Target, a DUF6017 domain-containing protein from Eubacteriales (possibly one domain of it): MQEAIEFPLLCQQFGYEDVESVTELIVDTLCSTRPTFRIGGAEMPAEQVKGRLQMLDNGHLEYVFDCMRRNTTEIRNIRAYLLTALYNA

Starting binder, a nanobody: QVQLQESGGGLVQAGGSLRLSCAASGTSIRLNNLGWYRQAPGKERELVASINYFRIANYADSVKGRFTISRDNAKNTVYLQMNSLKPEDTAVYYCAVQKESDDYNDAEFGYWGQGTQVTVSS

Folding the sequences together gives this model.
């Protein structure tokens, strides 16, 4: 994940706050000991979720940020939204 | 292990201003909705202000135009700037942080501070 992610370039494009938030979520998820995570209303095995997150690159993150910025007033739980968006990117 | 510590309360004359701060530890507030509640003696606790990830704020009608909620994610802190204070603003003010959840519909506040007293004299 980190090798496919150019953190300084992403911060220039999308701002430090959004990039830091997504990075924090990814690290928290990868380090978690939970057996499952909730993705779009369904419990998914942790190994499957972590595997998807490890395949993310800058293009995937660009897509997620674009989606997030189109929904700023309707997102009630940003953590849940981002995890699902990252999984499906 | 999550702790919220309010500060900045006190006694102020009507028309005055106070700035409340709430420092969080044991969790990052970056991905959480944040809020301020207040409770006057003999009354139910009420939401005063809330702010989401995008810094979109909502306020109780009684404080609109006078109070401003803000967040500083780098300092893990939420603020409430209270201007044009009135005696009816007298209450214990509590900061609140949304519980961590990966459920879309779960936006409840689950972490609470001990409260800071605000007293507005006429």
């Amino acid at each position: 994940m980190q090798e496919a992610i150019e953190f300084p370039l992403l911060c220039q494009q999308f701002g430090y706050e959004d990039v830091e938030s997504v990075t924090e979520l990814i690290v928290d998820t990868l380090c978690s000991t939970r057996p499952t995570f909730r993705i779009g209303g369904a419990e998914m095995p942790a190994e499957q979720v972590k595997g998807r997150l490890q395949m993310l690159d800058n293009g995937h993150l660009e897509y997620v940020f674009d989606c997030m910025r189109r929904n700023t007033t309707e997102i009630r739980n940003i953590r849940a939204y981002l995890l699902t968006a990252l999984y499906n990117a | 292990q999550v702790q919220l510590q309010e500060s900045g309360g006190g006694l102020v004359q009507a028309g005055g201003s106070l700035r409340l701060s709430c420092a969080a530890s044991g969790t990052s507030i970056r991905l959480n909705n944040l809020g301020w509640y207040r409770q006057a003696p003999g009354k139910e606790r009420e939401l005063v202000a809330s702010i989401n990830y995008f810094r979109i704020a909502n306020y109780a009608d009684s404080v609109k135009g006078r109070f401003t909620i803000s967040r500083d994610n780098a300092k893990n802190t939420v603020y409430l700037q209270m201007n044009s204070l009135k005696p009816e603003d007298t209450a214990v003010y509590y900061c609140a942080v949304q519980k961590e959840s990966d459920d879309y519909n779960d936006a409840e506040f689950g972490y609470w501070g001990q409260g800071t007293q605000v007293t507005v004299s006429s």

The site is largely helical. On the target, an acidic stretch from Glu17 to Glu24 lies alongside hydrophobic Leu25, Met68 and Ile78, the Arg76–Asn77 loop, and Arg34 and Arg38. Numbering runs sequentially along each chain, without an antibody scheme. Every structure and binding effect here is computed, not measured. Each round changes the binder's parent sequence, meaning the best design so far.

## Round 1

Is the Phe54Gly/Ala107Asp variant predicted to strengthen or weaken binding?

Prediction: Weaken it. In the parent, Phe54 of CDR2 nestles against target Met68, Thr72, Ile75 and Ile78, while Ala107 of CDR3 touches target Arg76. The variant has no reliable pose. Glycine gives up the ring's hydrophobic surface, a plausible cost, though Asp107 may contribute.

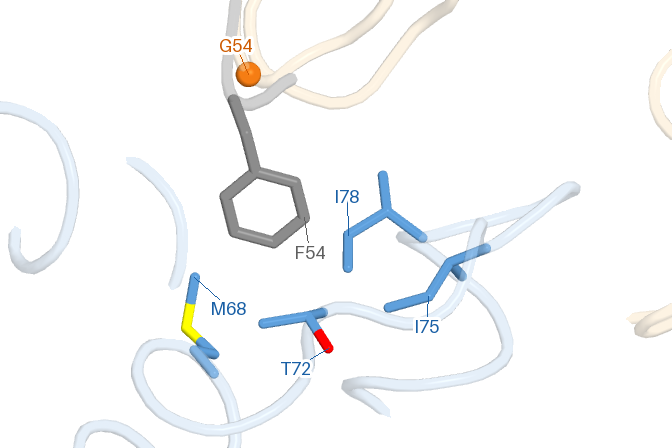
Phe54Gly beside target Met68, Thr72, Ile75 and Ile78, with the old side chain gray, the new orange and target residues blue. Dashes in these pictures mark polar contacts in a single prediction; the description keeps to bonds found in a majority of the models.

## Round 2

Is Arg30Tyr/Tyr53His a gain or a loss for binding?

Prediction: Seemingly a large loss. Arg30 of CDR1 forms salt bridges with target Glu17 and Glu24. Tyr53 of CDR2 hydrogen-bonds to target Asp18 and Ser21 and rests against Ile78. The variant cannot be placed with confidence; lost charge at 30 and shorter reach at 53 could both matter.

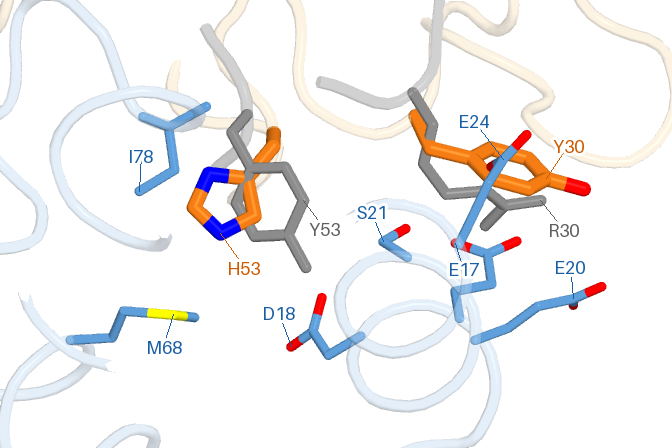
Arg30Tyr and Tyr53His near target Glu17, Asp18, Ser21 and Glu24.

## Round 3

Is binding enhanced by Tyr53Arg?

Prediction: No, greatly diminished. Arginine might seem suited to target Asp18, yet no dependable pose emerges. This lone change suggests that positive charge cannot replace tyrosine's combination of a packing ring and a hydrogen-bonding hydroxyl.

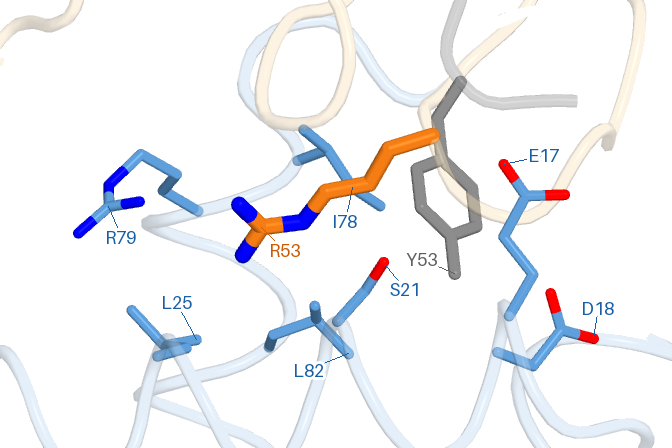
Tyr53Arg among target Glu17, Asp18, Ser21 and Ile78.

## Round 4

Should Phe54Leu/Ala107Tyr strengthen or weaken binding?

Prediction: Weaken it. Leucine remains hydrophobic but lacks the flat ring that lay against target Met68 and Ile78, and tyrosine adds bulk where alanine met target Arg76. With the pose uncertain, either could be responsible.

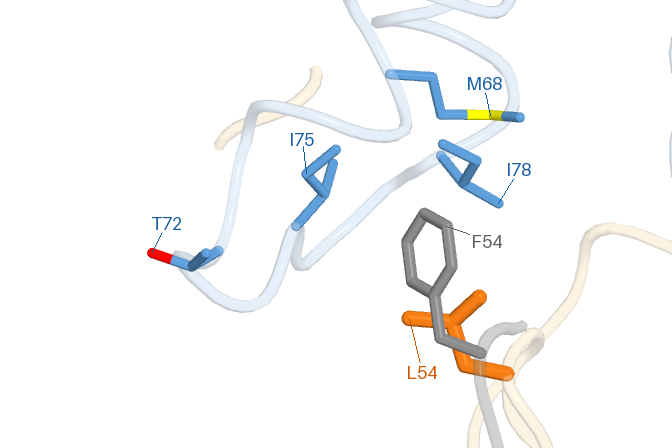
Phe54Leu beside target Met68, Thr72, Ile75 and Ile78.

## Round 5

Would you call Phe54Met/Ala107Gly a gain or a loss?

Prediction: Apparently a loss. The ring gives way to a flexible chain, the methyl group touching target Arg76 disappears, and the docking is unresolved. Position 54 may prefer an aromatic residue, but each replacement so far comes with a change at 107.

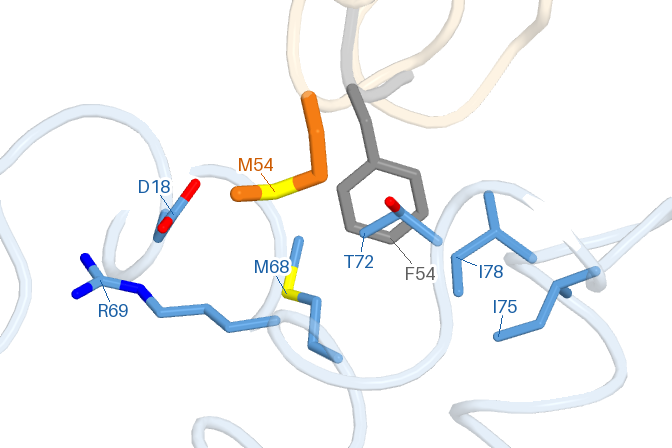
Phe54Met near target Met68, Thr72, Ile75 and Ile78.

## Round 6

Does Phe54Tyr/Asp106Glu enhance binding?

Prediction: Yes, it is enhanced. Tyr54 still lies against target Thr72 and Ile78 and adds a hydrogen bond to the Met68 backbone. Glu106 in CDR3 keeps aspartate's backbone hydrogen bond to target Asn77, and binder Arg30 gains packing against target Glu24. The new hydroxyl is an appealing explanation, though it is not tested alone. Both changes enter the parent sequence.

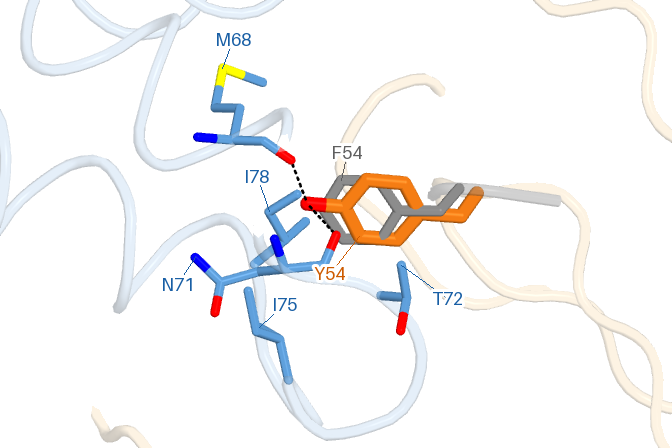
Phe54Tyr with target Met68, Thr72 and Ile78.

## Round 7

Is Tyr104Phe expected to strengthen or weaken binding?

Prediction: Neither; it stays about the same. Both rings at this CDR3 position lean on target Gly40, Ala80, Tyr81 and Thr84, so the hydroxyl appears dispensable. The parent keeps Tyr104.

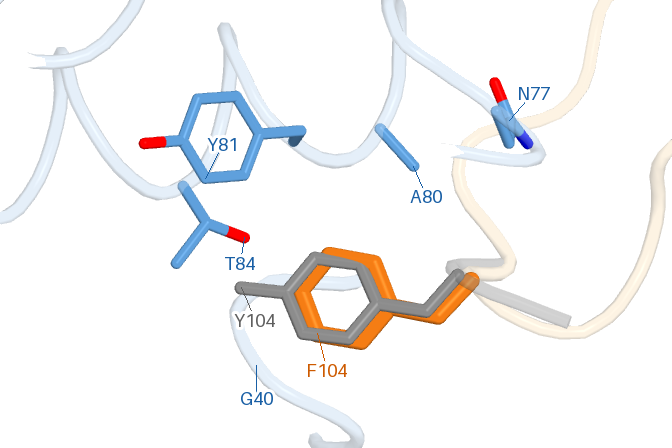
Tyr104Phe against target Gly40, Ala80, Tyr81 and Thr84.

## Round 8

In your view, is Asn33Pro/Tyr53Met a gain or a loss?

Prediction: Seemingly a heavy loss. Asn33 of CDR1 hydrogen-bonds to the backbone of target Arg76, while Tyr53 now bonds to the target Glu17 backbone as well as Asp18 and Ser21. Neither new side chain is suited to such bonds, and proline also constrains the loop. No trustworthy pose is available to separate these effects.

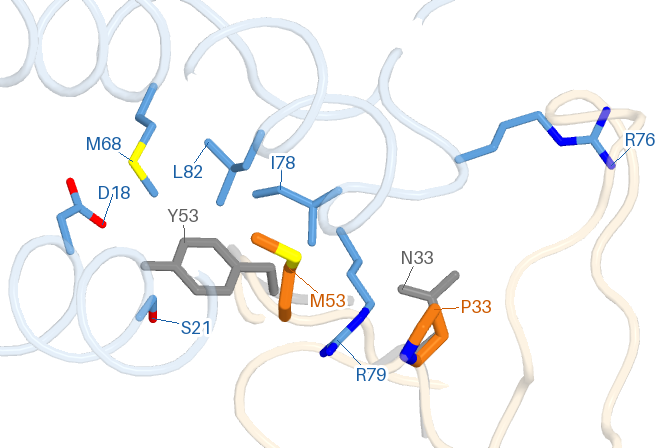
Asn33Pro and Tyr53Met, laid onto the earlier design's pose, near target Asp18, Ser21 and Arg76.

## Round 9

Is binding enhanced by Leu31Tyr/Ser101Tyr?

Prediction: No, sharply diminished. Leu31 of CDR1 tucks among target Ser21, Leu25, Ile78 and Arg79, and Ser101 of CDR3 bonds through its backbone to target Asn77. A bulky ring could crowd either spot, but the variant's placement is too uncertain to tell.

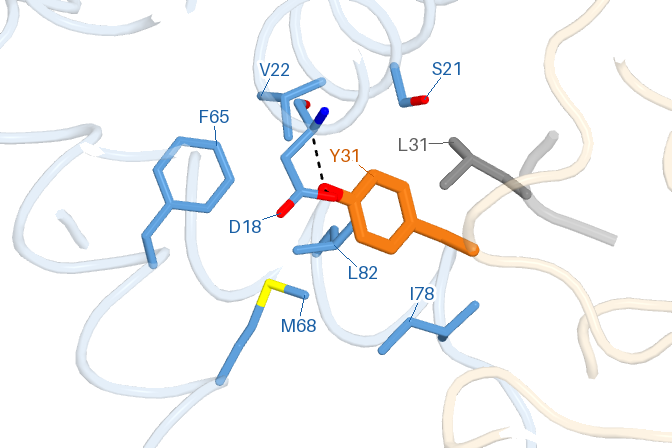
Leu31Tyr near target Ser21, Met68, Ile78 and Leu82.

## Round 10

Should Tyr53Asn/Asn105Gln strengthen or weaken binding?

Prediction: Weaken it greatly. Asn105 of CDR3 only grazes target Arg76, whereas Tyr53 is closely engaged. Asparagine can form hydrogen bonds but lacks the reach and the surface to cover target Met68 and Ile78. That makes 53 the likelier cause, although no convincing pose confirms it.

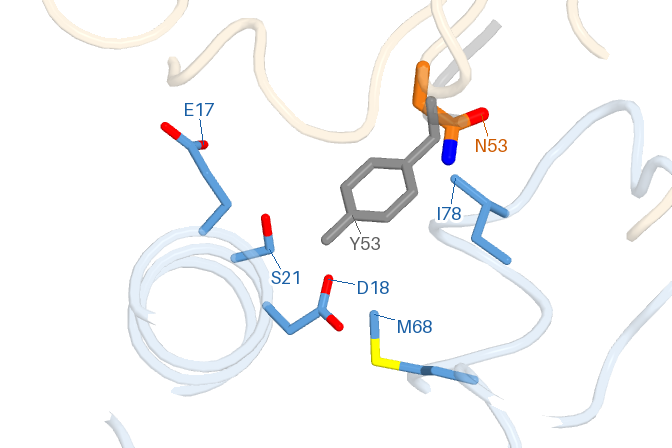
Tyr53Asn among target Asp18, Ser21, Met68 and Ile78.

## Round 11

Is Asn32Leu a gain or a loss?

Prediction: Seemingly a gain. Asn32 of CDR1 has no lasting target contact, and leucine merely brushes target Arg79. Its neighbor Leu31, however, gains packing against target Leu82, so the benefit may come indirectly from how the loop settles. Leu32 joins the parent sequence.

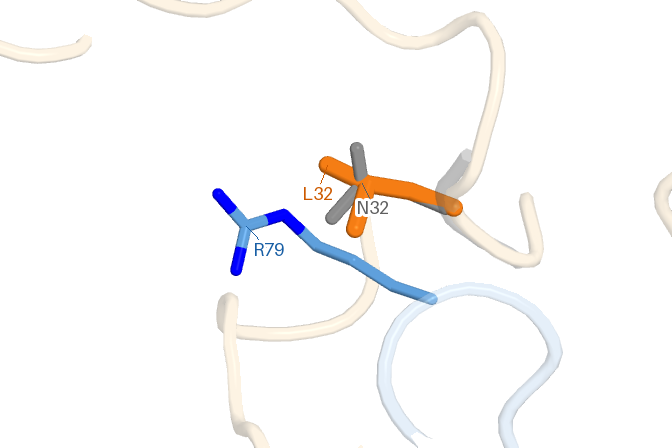
Asn32Leu beside target Arg79.

## Round 12

Does Ala57Thr/Tyr104Thr/Glu106Asp enhance binding?

Prediction: Yes, it is enhanced. Position 57 in CDR2 stays clear of the target. Thr104 keeps tyrosine's contact with target Ala80 but not Gly40, and the restored Asp106 retains the backbone bond to target Asn77. Binder Gln98 gains a hydrogen bond to Asn77, while binder Asp103 loses its salt bridge and packing with target Arg38. These mixed shifts do not clearly explain the gain. All three changes carry forward.

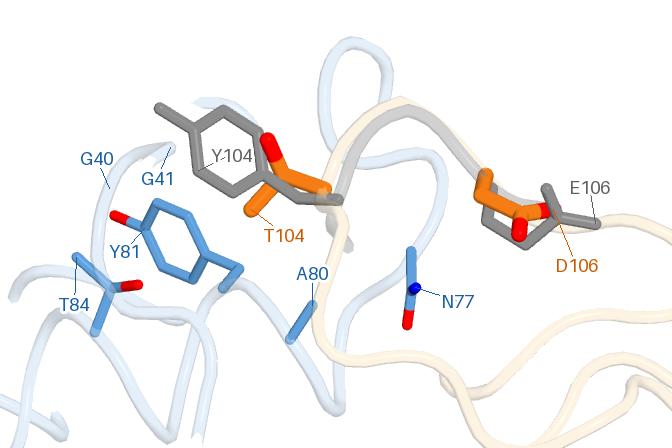
Tyr104Thr and Glu106Asp near target Gly40, Asn77 and Ala80.

## Round 13

Is Arg30Gln/Asp102Glu expected to strengthen or weaken binding?

Prediction: Weaken it greatly. Gln30 hydrogen-bonds to target Ser21 and the Glu17 backbone but forfeits arginine's salt bridges. In CDR3, Glu102 preserves aspartate's salt bridge to target Arg34 and its contacts with Arg38, yet comes close to the like-charged target Glu43. Lost attraction and added repulsion may both count.

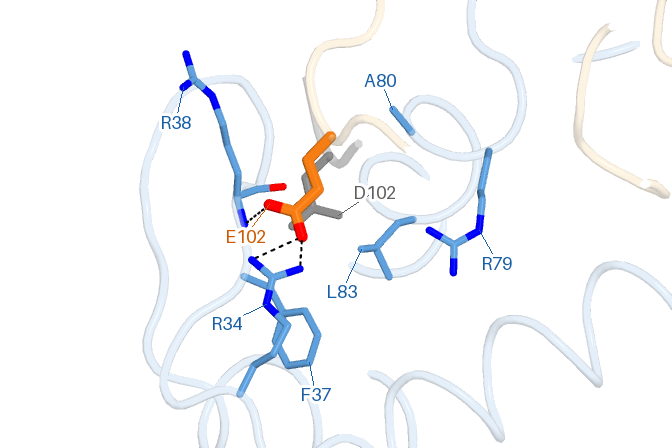
Asp102Glu near target Arg34, Phe37 and Arg38.

## Round 14

Would you call Asp102Val a gain or a loss?

Prediction: Apparently a large loss. Valine still touches target Arg38 but loses both the hydrogen bond to its backbone and the salt bridge to target Arg34. As the only change, it suggests that this basic patch needs the carboxylate's polar interactions.

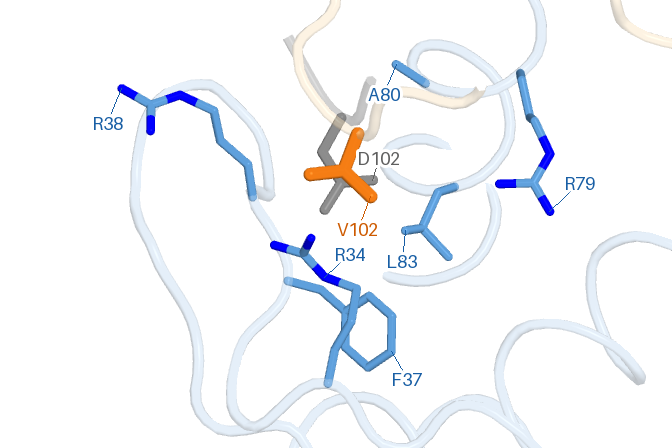
Asp102Val beside target Arg34 and Arg38.

## Round 15

Is binding enhanced by Asn33Asp/Tyr53Arg?

Prediction: No, greatly diminished. Aspartate lacks the amide hydrogens that asparagine can offer the target Arg76 backbone, and arginine again displaces the tyrosine spanning target Asp18, Ser21 and Ile78. The pose is undetermined. Since Tyr53Arg alone is already costly on an earlier parent, we learn little about Asp33.

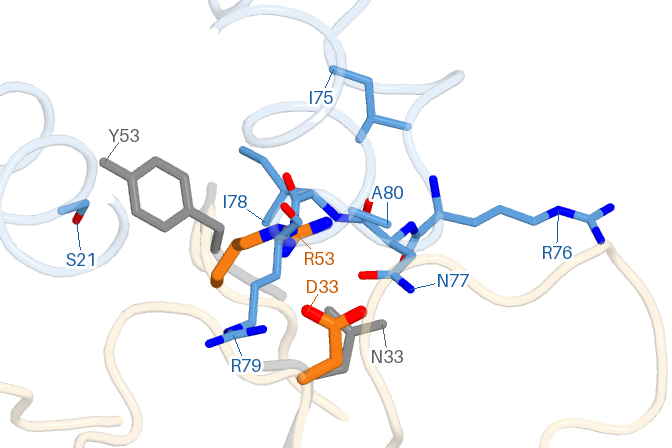
Asn33Asp and Tyr53Arg, laid onto the earlier design's pose, near target Ser21, Arg76 and Ile78.

## Round 16

Should Arg30Ser/Ser101Thr strengthen or weaken binding?

Prediction: Weaken it greatly. Ser30 trades the salt bridges to target Glu17 and Glu24 for a hydrogen bond to Ser21, and binder Tyr53 loses its bonds to the target backbone. Thr101 keeps the backbone bond to target Asn77 and adds another hydrogen bond to it, while binder Arg55 picks up a salt bridge to Glu17. These additions seem unable to make up for Arg30, though its role is not isolated.

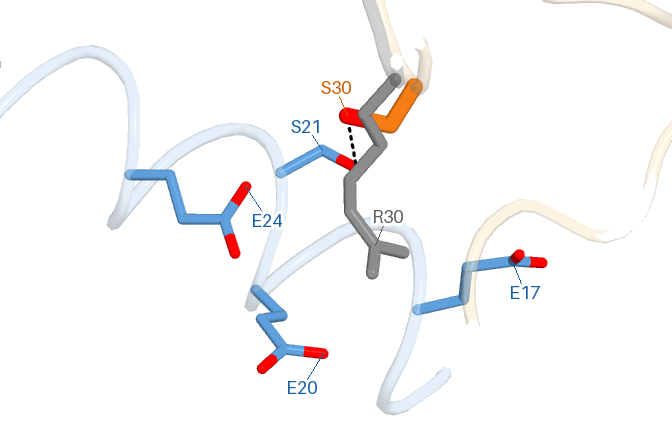
Arg30Ser facing target Glu17, Glu20, Ser21 and Glu24.

## What the predictions favor

The best design comes from round 12 and differs from the start by Asn32Leu, Phe54Tyr, Ala57Thr and Tyr104Thr. It is predicted to bind far better than the start, with moderate confidence in its modelled interface.

Final sequence: QVQLQESGGGLVQAGGSLRLSCAASGTSIRLLNLGWYRQAPGKERELVASINYYRITNYADSVKGRFTISRDNAKNTVYLQMNSLKPEDTAVYYCAVQKESDDTNDAEFGYWGQGTQVTVSS

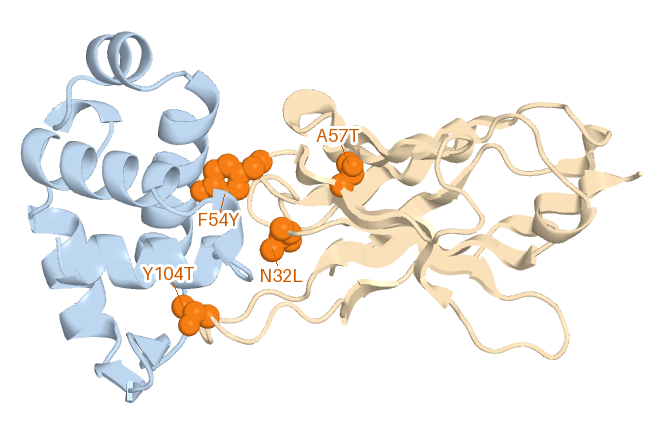
The final complex, target pale blue and binder pale orange, with side chains that differ from the start as orange spheres.

The predictions favor complementary charges at binder positions 30 and 102: arginine against target Glu17 and Glu24, and aspartate against target Arg34. They favor tyrosine at 53, bonding to target Asp18 and Ser21 while covering Ile78, and an aromatic ring at 54, where tyrosine can also bond to the target Met68 backbone.

Around these anchors, the best design has Leu31 in the target's hydrophobic patch, Leu32 beside it, Asn33 bonded to the target Arg76 backbone, and a CDR3 backbone that holds target Asn77. Position 104 appears tolerant, needing neither a hydroxyl nor a ring.

The clearest things to avoid are arginine at 53 and valine at 102, each costly on its own. Paired changes also argue, less directly, against other replacements of Tyr53, removing the charge at 30, losing the ring at 54, lengthening Asp102 toward target Glu43, and adding bulky rings at 31 and 101.